Interviewer: The target is dihydrofolate reductase: MNLIVAVDKNWGIGKNNKLLASIPSDMKFFRETTTGKVIVMGRKTLESFPGGQPLKNRVNIVLTRDKKYTVKGAEVFHSAEDVLEALKQYATEDIYVIGGESVYRQFLPHCSLAHVTKIDHAYEADTYFPNLDEMPDWELTGISEEQTCFNLEFVFARYERKGQ

The starting binder is an antibody Fv: VH: QVQLQQPGAEVVKPGASVRLSCKASGYSFTSNIFNWVKQRPGQGLEWIGNIYSFDGATNHNEKFKSKATLTADTSSSTAYMQLSSLTSDDSAVYYCARDTGYYPIFQYWGQGTTLTVSS VL: DVQMTQSPASLSVSVGETVTITCRASENIGDDLAWYQQKQGKSPQLLVYAADYLLAGVPSRFSGSGSGTQYSLKINSLQSEDFGSYYCQHDDDGRTTFGSGTKLEIK

In silico complex, binder last:
């Protein structure tokens, strides 16, 4: 399956309320990449969507330990194993893990492709994504031209898990 | 939830300048983009501009480029808009607004500051 | 910048009627269109985003539609609390444009 994440220079993804304000062009990349697909997320990530509701035109899957949590239009599960079982009905190339930190950590071993937006700035962060440049089973396979939004420079990078 | 706090009212004399404030508080997946919107009595919404609070980068509606100066203080989560050379046309309610971080839409609004420019 | 033309400017209607408000963009804007309601003396409130996606908690009598350059907000079976002003909004890479607004008044 795939993942999609935006990181700063230190692979930070959030602080208290989330590290990165969405950059308009990165927001567009996220929406276009996941439209018609399956997104896997934690409860706090779904609650950050407009109105705290699922995104339209894609399957929304939520992993949470809160057994009382429900939301219209999303499938809610309470273990990674139950999520993986439910995901068997979908093509693996259509599945995107979108965070937060706990969800990335639990599903990274099942991912073979990562869309990483690399922001050329170091924020104060308290949550992080594993540095794929330091992981021997991952390799950088694509990188975009430099992008700019609000004077913030970034690139769209693609990482792939080395063969089997 | 994100909350945006603005002073309720400001009264100033023509030709003066004023600095309006917008303080963000609460927990959310919001961008660090503060938007400013003008509404004259009985009129529609006009977007003035925005500021990305981390680097101070701004966009302006061309109509307001010389009127409004946008700044931000990241440490206090506060955005400021200075309006210069005030005239009666500047008498309006001024809102600040923020998006959700996934769509560039204004889910969070301040209550607005009513600016009165009178001699 | 993208120009947003909103119509009608005002509308006098009775409770229980169906209302349609339109917004036209000067160029193709896809689904980058939102609708706001503003009650007298209050801040605007988001109703619809992504052209047709209703925000949670907004009554189902509201619906958005459209694509390309033509967009509509429809209010079925209008209620007394629906009177106020309505605005469309487009964002172009951090630059926002509002429609001119539609004032919905009780007949």
């Amino acid at each position: 399956m795939n993942l999609i994440v935006a990181v700063d220079k230190n692979w930070g993804i959030g602080k208290n309320n989330k590290l990165l304000a969405s950059i308009p062009s990165d927001m567009k990349f996220f929406r276009e990449t996941t439209t018609g697909k399956v997104i896997v997320m934690g409860r706090k990530t779904l609650e950050s969507f407009p109105g705290g509701q699922p995104l339209k035109n894609r399957v929304n899957i939520v992993l949470t330990r809160d057994k009382k949590y429900t939301v219209k239009g999303a499938e809610v599960f309470h273990s990674a194993e139950d999520v993986l079982e439910a995901l068997k009905q979908y093509a693996t190339e259509d599945i995107y893990v979108i965070g937060g930190e706990s969800v990335y950590r639990q599903f990274l071993p099942h991912c073979s492709l990562a869309h990483v937006t690399k922001i050329d700035h170091a924020y104060e962060a308290d949550t992080y994504f594993p540095n794929l440049d330091e992981m021997p089973d991952w390799e950088l396979t694509g990188i975009s031209e430099e992008q700019t939004c609000f004077n913030l420079e970034f690139v769209f990078a693609r990482y792939e898990r080395k063969g089997q | 939830q994100v909350q945006l706090q603005q002073p309720g009212a400001e009264v100033v004399k023509p030709g003066a300048s004023v600095r309006l404030s917008c303080k963000a508080s609460g927990y959310s997946f919001t961008s660090n983009i503060f938007n400013w919107v003008k509404q004259r009595p009985g009129q529609g919404l006009e977007w003035i501009g925005n500021i990305y609070s981390f680097d101070g980068a701004t966009n302006h509606n061309e109509k307001f480029k010389s009127k409004a100066t946008l700044t931000a203080d990241t440490s206090s989560s506060t955005a400021y808009m200075q309006l210069s050379s005030l005239t009666s046309d500047d008498s309006a309610v001024y809102y600040c607004a923020r998006d959700t971080g996934y769509y560039p839409i204004f889910q969070y609004w301040g209550q607005g500051t009513t600016l009165t420019v009178s001699s | 910048d993208v120009q947003m033309t909103q119509s009608p400017a005002s509308l006098s209607v009775s409770v229980g009627e169906t209302v349609t408000i339109t917004c036209r963009a000067s160029e193709n804007i896809g689904d980058d269109l939102a609708w706001y309601q503003q009650k007298q003396g209050k801040s605007p409130q988001l109703l619809v985003y992504a052209a047709d996606y209703l925000l949670a908690g907004v009554p189902s009598r509201f619906s958005g539609s459209g694509s390309g350059t033509q967009y509509s907000l429809k209010i079925n079976s209008l209620q007394s609390e629906d009177f106020g002003s309505y605005y469309c909004q487009h964002d172009d890479d951090g630059r926002t444009t509002f429609g001119s607004g539609t004032k919905l008044e009780i007949k």

Where does it sit?

Designer: Mainly across three patches: the target's Ala21 to Arg31, Ser48 to Lys56, and Phe150 to Leu152. Binder residues carry H: or L: for heavy or light chain, numbered sequentially along each; target residues have no prefix. Every structure and binding effect here is computed, not measured.

Interviewer: Each step edits the baseline, the best design so far. What happens with H:Asp55Asn, where the CDR-H2 aspartate only grazes Phe150, Asn151 and Leu152?

Designer: Predicted affinity rises, and this becomes the baseline. Asparagine hydrogen-bonds to the Phe150 backbone, probably because its amide can donate a bond where a carboxylate cannot.

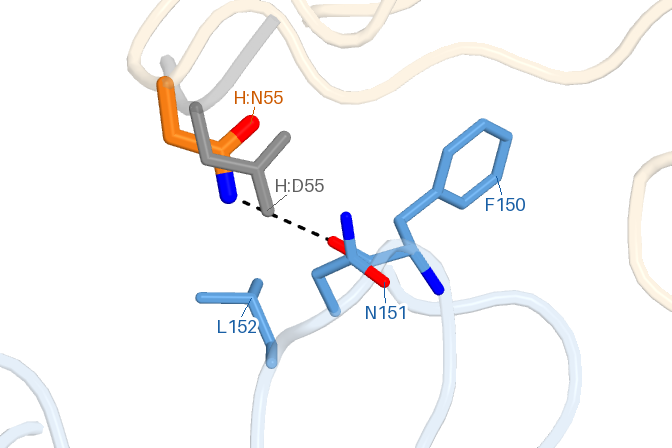
H:Asp55Asn near Phe150, Asn151 and Leu152, with the old side chain gray, the new orange and the target blue. Only one of the repeated predictions is pictured each time, with dashes for its possible hydrogen bonds; the discussion ignores those that don't recur across predictions.

Interviewer: H:Ser31Met with L:Tyr49Glu? The CDR-H1 serine skims Ser22, and the framework tyrosine rests on Pro50.

Designer: The pair scores far below the baseline. Methionine finds no stable partner. Glutamate still meets Pro50, but neighboring L:Leu55 loses it. Putting charge where a ring covered proline may be the cost.

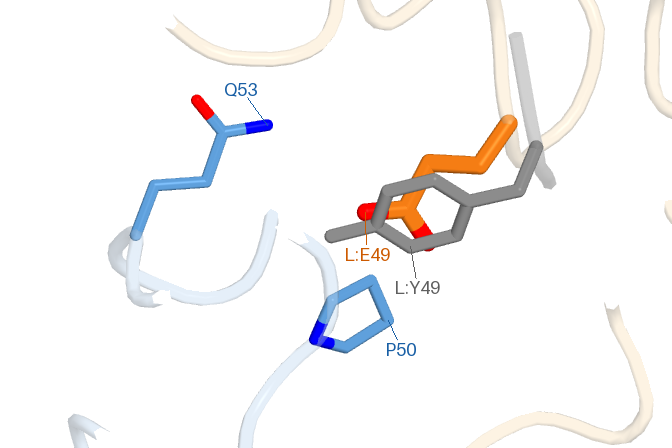
L:Tyr49Glu beside Pro50 and Gln53.

Interviewer: H:Ile33Tyr with H:Tyr103Trp? The isoleucine contacts Pro24 and Phe150; the CDR-H3 tyrosine, Arg31 and Pro50.

Designer: Together they are predicted to be harmless, but no better, so neither stays. The new tyrosine adds a bond to the Ser22 backbone, while tryptophan trades Pro50 for Leu55. Gains and losses may cancel.

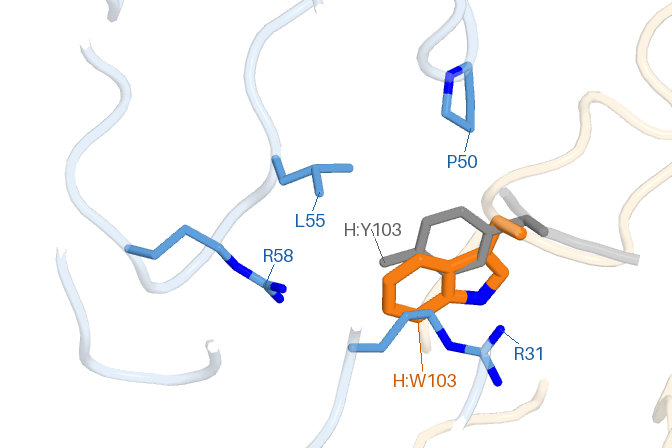
H:Tyr103Trp among Arg31, Pro50, Leu55 and Arg58.

Interviewer: H:Gln107Glu with L:Leu55Tyr? The glutamine bonds to the Gly51 backbone, and the CDR-L2 leucine lies against Pro50 and Gly51.

Designer: This ranks better, and both carry forward. Those contacts persist, glutamate also presses on Pro50, and L:Tyr49 gains a hydrogen bond to Gln53. A flat ring plausibly suits this proline-glycine surface, though either edit could be responsible.

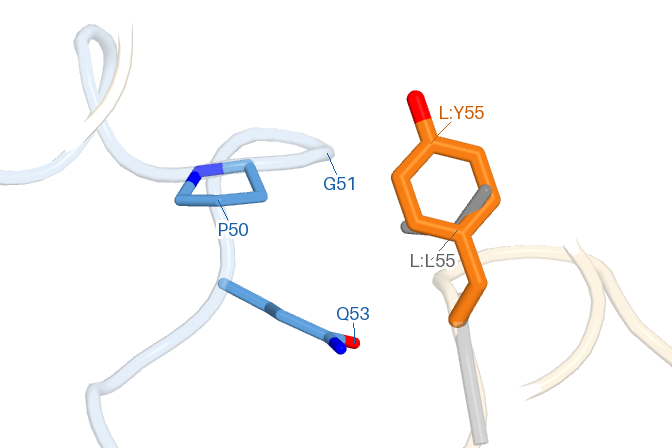
L:Leu55Tyr with Pro50, Gly51 and Gln53.

Interviewer: H:Ser28Thr, H:Gly101Tyr and L:Asp93Asn?

Designer: The serine has no steady contact, the glycine brushes Ser22 and Met27, and the CDR-L3 aspartate brushes Pro24 and Ser25. Predicted affinity falls. Threonine stays unengaged, tyrosine reaches Leu19 and asparagine meets Cys149. H:Tyr102 loses Met27, so the added bulk may displace CDR-H3.

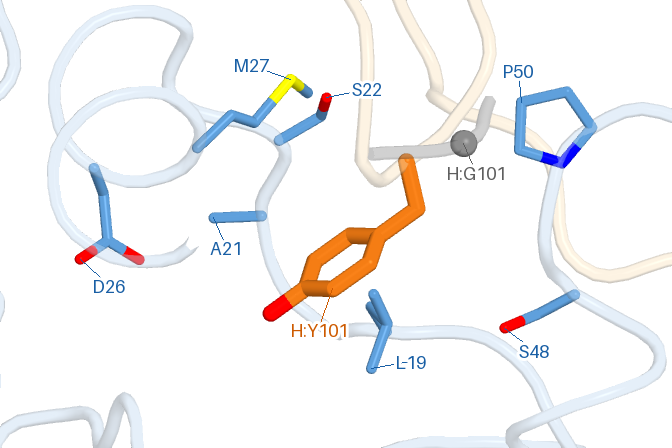
H:Gly101Tyr near Leu19, Ser22, Met27 and Ser48.

Interviewer: And L:Asp93Asn alone, at that light contact with Pro24 and Ser25?

Designer: It scores level with the baseline and is set aside. Asparagine only grazes those two and Cys149, suggesting the previous loss involves the heavy-chain edits.

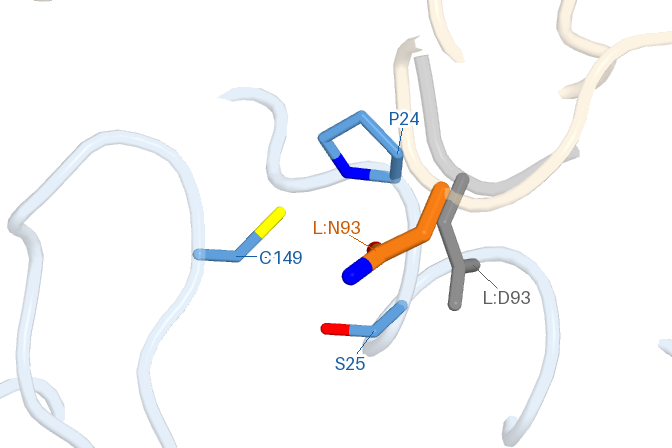
L:Asp93Asn near Pro24, Ser25 and Cys149.

Interviewer: H:Ser31Asp, H:Phe54Val and L:Asp93Asn? The serine and aspartate are marginal contacts, while the CDR-H2 phenylalanine leans on Tyr123.

Designer: The trio is predicted to be helpful and joins the baseline. Valine touches Ala21 as well as Tyr123, H:Asp31 has no steady partner, and L:Asn93 stays peripheral. H:Phe29 gains Asn17 and a backbone-to-backbone bond with Leu19, which H:Thr30 now touches too. A smaller residue at H:54 may let the loops settle closer, but this step doesn't isolate that.

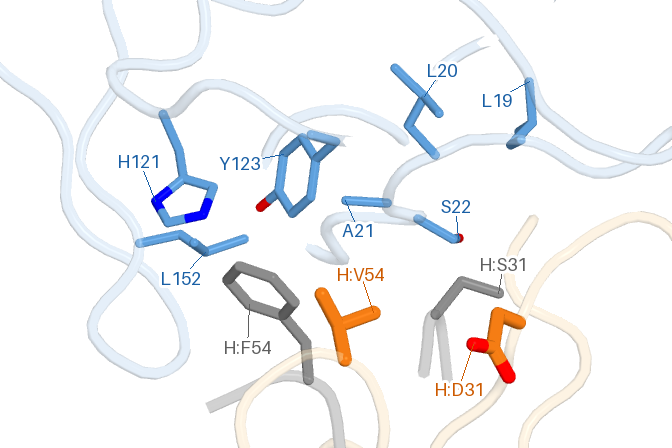
H:Phe54Val and H:Ser31Asp near Leu19, Ala21, Ser22 and Tyr123.

Interviewer: H:Asn55Pro, H:Gly101Trp and L:Tyr49Trp?

Designer: The asparagine bonds to Phe150, the glycine skims Ser22 and Met27, and the tyrosine holds Pro50 and Gln53. The result ranks worse. H:Trp101 covers Leu19, Ser48 and Phe49 and adds hydrogen bonds, but proline loses the Phe150 bond and L:Trp49 the Gln53 bond. The new contacts apparently don't compensate.

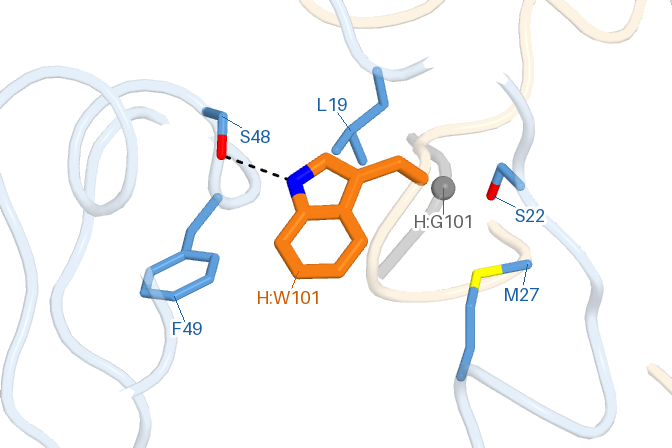
H:Gly101Trp among Leu19, Ser22, Ser48 and Phe49.

Interviewer: H:Gly101Thr with L:Tyr55Met, changing that glycine and the ring over Pro50 and Gly51?

Designer: Predicted affinity falls. Threonine reaches Ser48, but methionine keeps only Pro50, and H:Tyr52 loses its bond to Ser22. Crowding or thinner coverage of Gly51 could explain it.

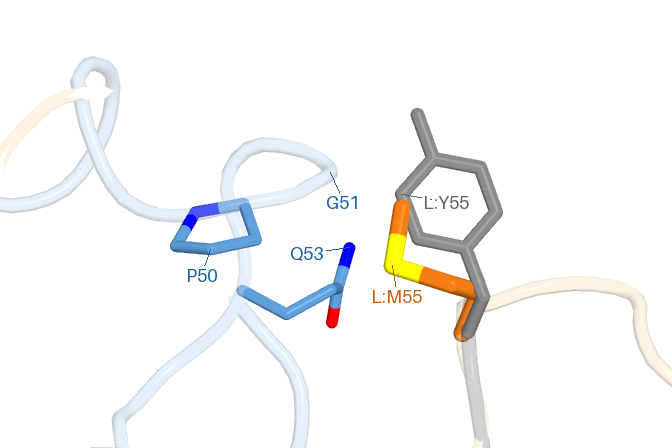
L:Tyr55Met beside Pro50, Gly51 and Gln53.

Interviewer: H:Asn50Gln, H:Tyr52Ile and H:Tyr102Leu?

Designer: The first two contact Phe150, with H:Tyr52 also holding Ser22 and Leu152. H:Tyr102 sits among Met27, Phe30, Ser48 and Phe49, bonding to Ser48 and, through its backbone, Arg31. This step scores below the baseline. Glutamine and isoleucine retain just Phe150, and H:Asn55 loses its bond. Leucine keeps both phenylalanines and Arg31, so the weakened CDR-H2 patch may matter more.

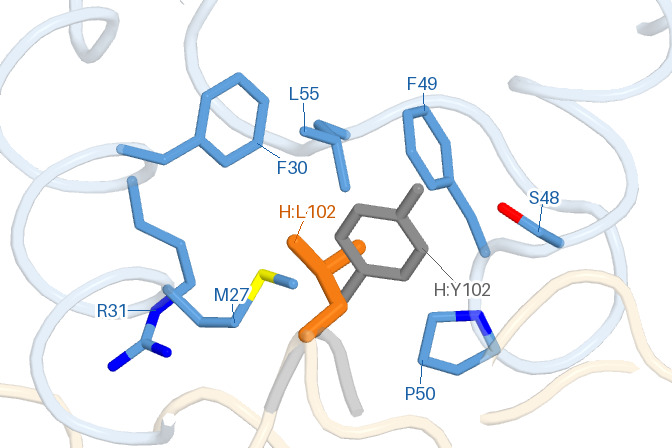
H:Tyr102Leu among Phe30, Arg31, Phe49 and Leu55.

Interviewer: H:Thr30Leu with L:Asp52Ser? The threonine touches Leu19, and the aspartate forms a salt bridge with Lys56.

Designer: Predicted affinity barely moves, so the baseline stands. Leucine extends to Ser22 and Met27, while serine lets go of the target. Extra packing may offset the lost bridge.

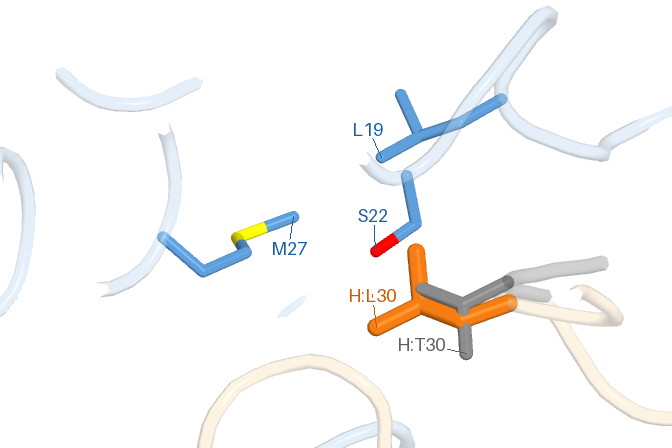
H:Thr30Leu with Leu19, Ser22 and Met27.

Interviewer: H:Val54Leu, against Ala21 and Tyr123?

Designer: It ranks about the same and isn't kept. Leucine touches the same pair, so either aliphatic side chain seems to fit.

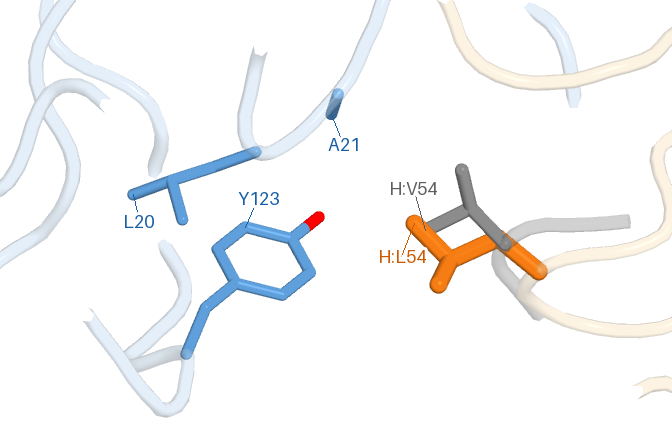
H:Val54Leu near Leu20, Ala21 and Tyr123.

Interviewer: H:Tyr27Thr with H:Tyr102Val? One ring holds Asn17 and Lys18; the other lies by Phe30 and Phe49.

Designer: They are predicted to be harmless, without displacing the baseline. Threonine loses contact. Valine gives up Met27 and Ser48, but touches both phenylalanines and Pro50 and keeps the backbone bond to Arg31. A small hydrophobic group may suffice there.

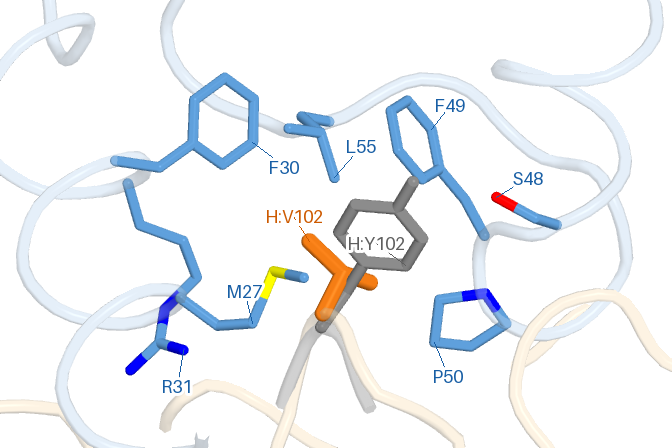
H:Tyr102Val among Phe30, Arg31, Phe49 and Pro50.

Interviewer: H:Tyr27Trp with L:Tyr53Asn?

Designer: H:Tyr27 bonds to the Asn17 backbone, while L:Tyr53 spans Gln53 through Lys56 and bonds to the Pro54 backbone. The design ranks worse. Tryptophan preserves the Asn17 bond, but asparagine touches only Lys56. Since H:27 tolerates threonine, losing the light-chain ring is the likelier cause.

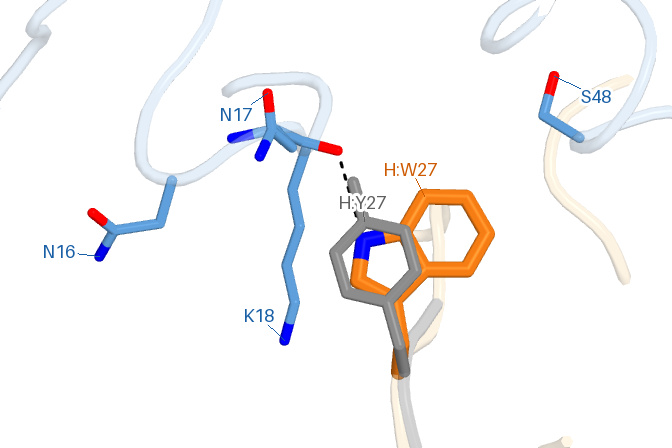
H:Tyr27Trp near Asn16, Asn17 and Lys18.

Interviewer: H:Gly101Ala with L:Tyr55Gln, again beside Ser22 and Met27, and over Pro50 and Gly51?

Designer: That combination is predicted to be harmful. Alanine makes only glancing contacts, and H:Tyr102 loses Met27. Glutamine bonds to the Gly51 backbone but gives up the packing, which a polar bond may not replace.

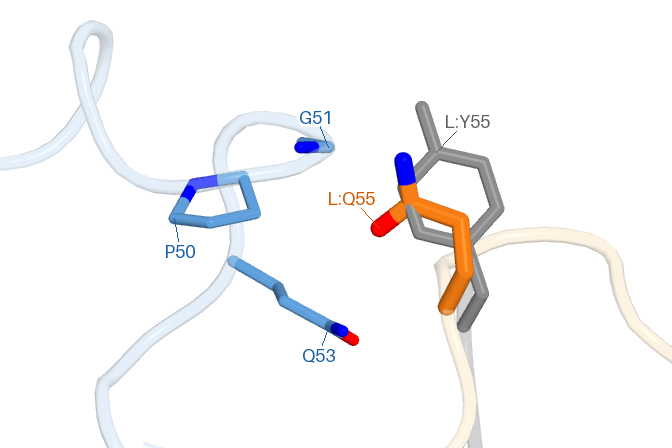
L:Tyr55Gln beside Pro50, Gly51 and Gln53.

Interviewer: H:Ile33Asp, H:Tyr52Val and H:Tyr102Arg? The first two flank Phe150, and the third meets Phe30 and Phe49.

Designer: Predicted affinity falls sharply. Aspartate abandons Pro24 and Phe150, valine keeps only Phe150, and arginine only Phe49. Charges probably suit these nonpolar surfaces poorly, though the edits can't be separated.

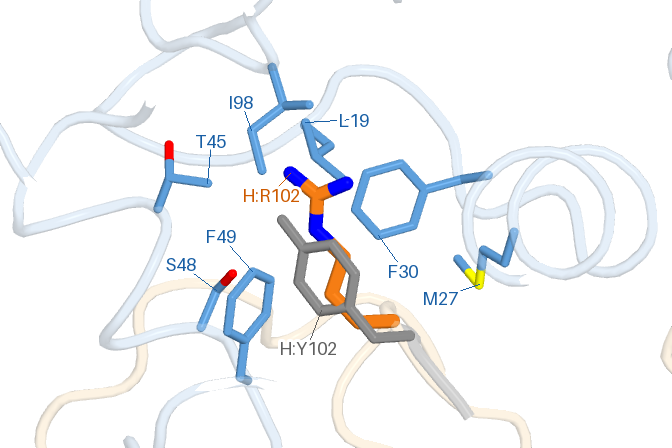
H:Tyr102Arg near Leu19, Met27, Phe30 and Phe49.

Interviewer: H:Tyr102Gly alone, removing the ring from Met27, Phe30, Ser48 and Phe49?

Designer: It scores below the baseline. Glycine makes just a backbone bond to Ser22. Set against valine, this suggests the position needs some hydrophobic bulk, though not necessarily a ring.

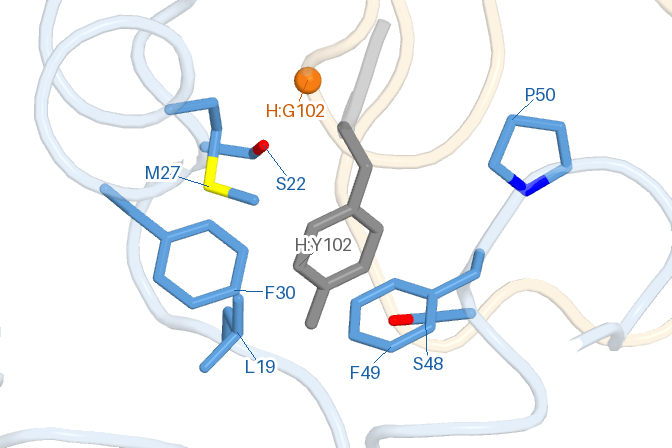
H:Tyr102Gly near Ser22, Met27, Phe30 and Phe49.

Interviewer: Which design comes out best?

Designer: The one carrying H:Ser31Asp, H:Phe54Val, H:Asp55Asn, H:Gln107Glu, L:Leu55Tyr and L:Asp93Asn. It ranks far better than the start, with a confidently predicted interface.

Its sequence is: VH: QVQLQQPGAEVVKPGASVRLSCKASGYSFTDNIFNWVKQRPGQGLEWIGNIYSVNGATNHNEKFKSKATLTADTSSSTAYMQLSSLTSDDSAVYYCARDTGYYPIFEYWGQGTTLTVSS VL: DVQMTQSPASLSVSVGETVTITCRASENIGDDLAWYQQKQGKSPQLLVYAADYLYAGVPSRFSGSGSGTQYSLKINSLQSEDFGSYYCQHDDNGRTTFGSGTKLEIK

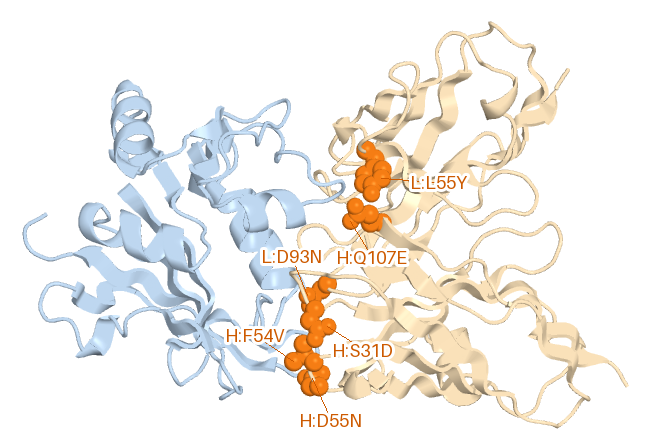
The final complex, target pale blue and binder pale orange, with side chains that differ from the start as orange spheres.

Interviewer: What does this target want from a binder?

Designer: The predictions favor tyrosines at L:49, L:53 and L:55 along Pro50 to Lys56, and a hydrophobic side chain at H:102 against Phe30 and Phe49. Around Phe150, they favor nonpolar packing from H:33, tyrosine at H:52 and a hydrogen-bond donor at H:55. Valine or leucine suits H:54.

They disfavor stripping H:102 to glycine and, less certainly, placing charge at H:33, H:102 or L:49. Glycine looks safest at H:101: every replacement ranks worse, though always alongside other edits.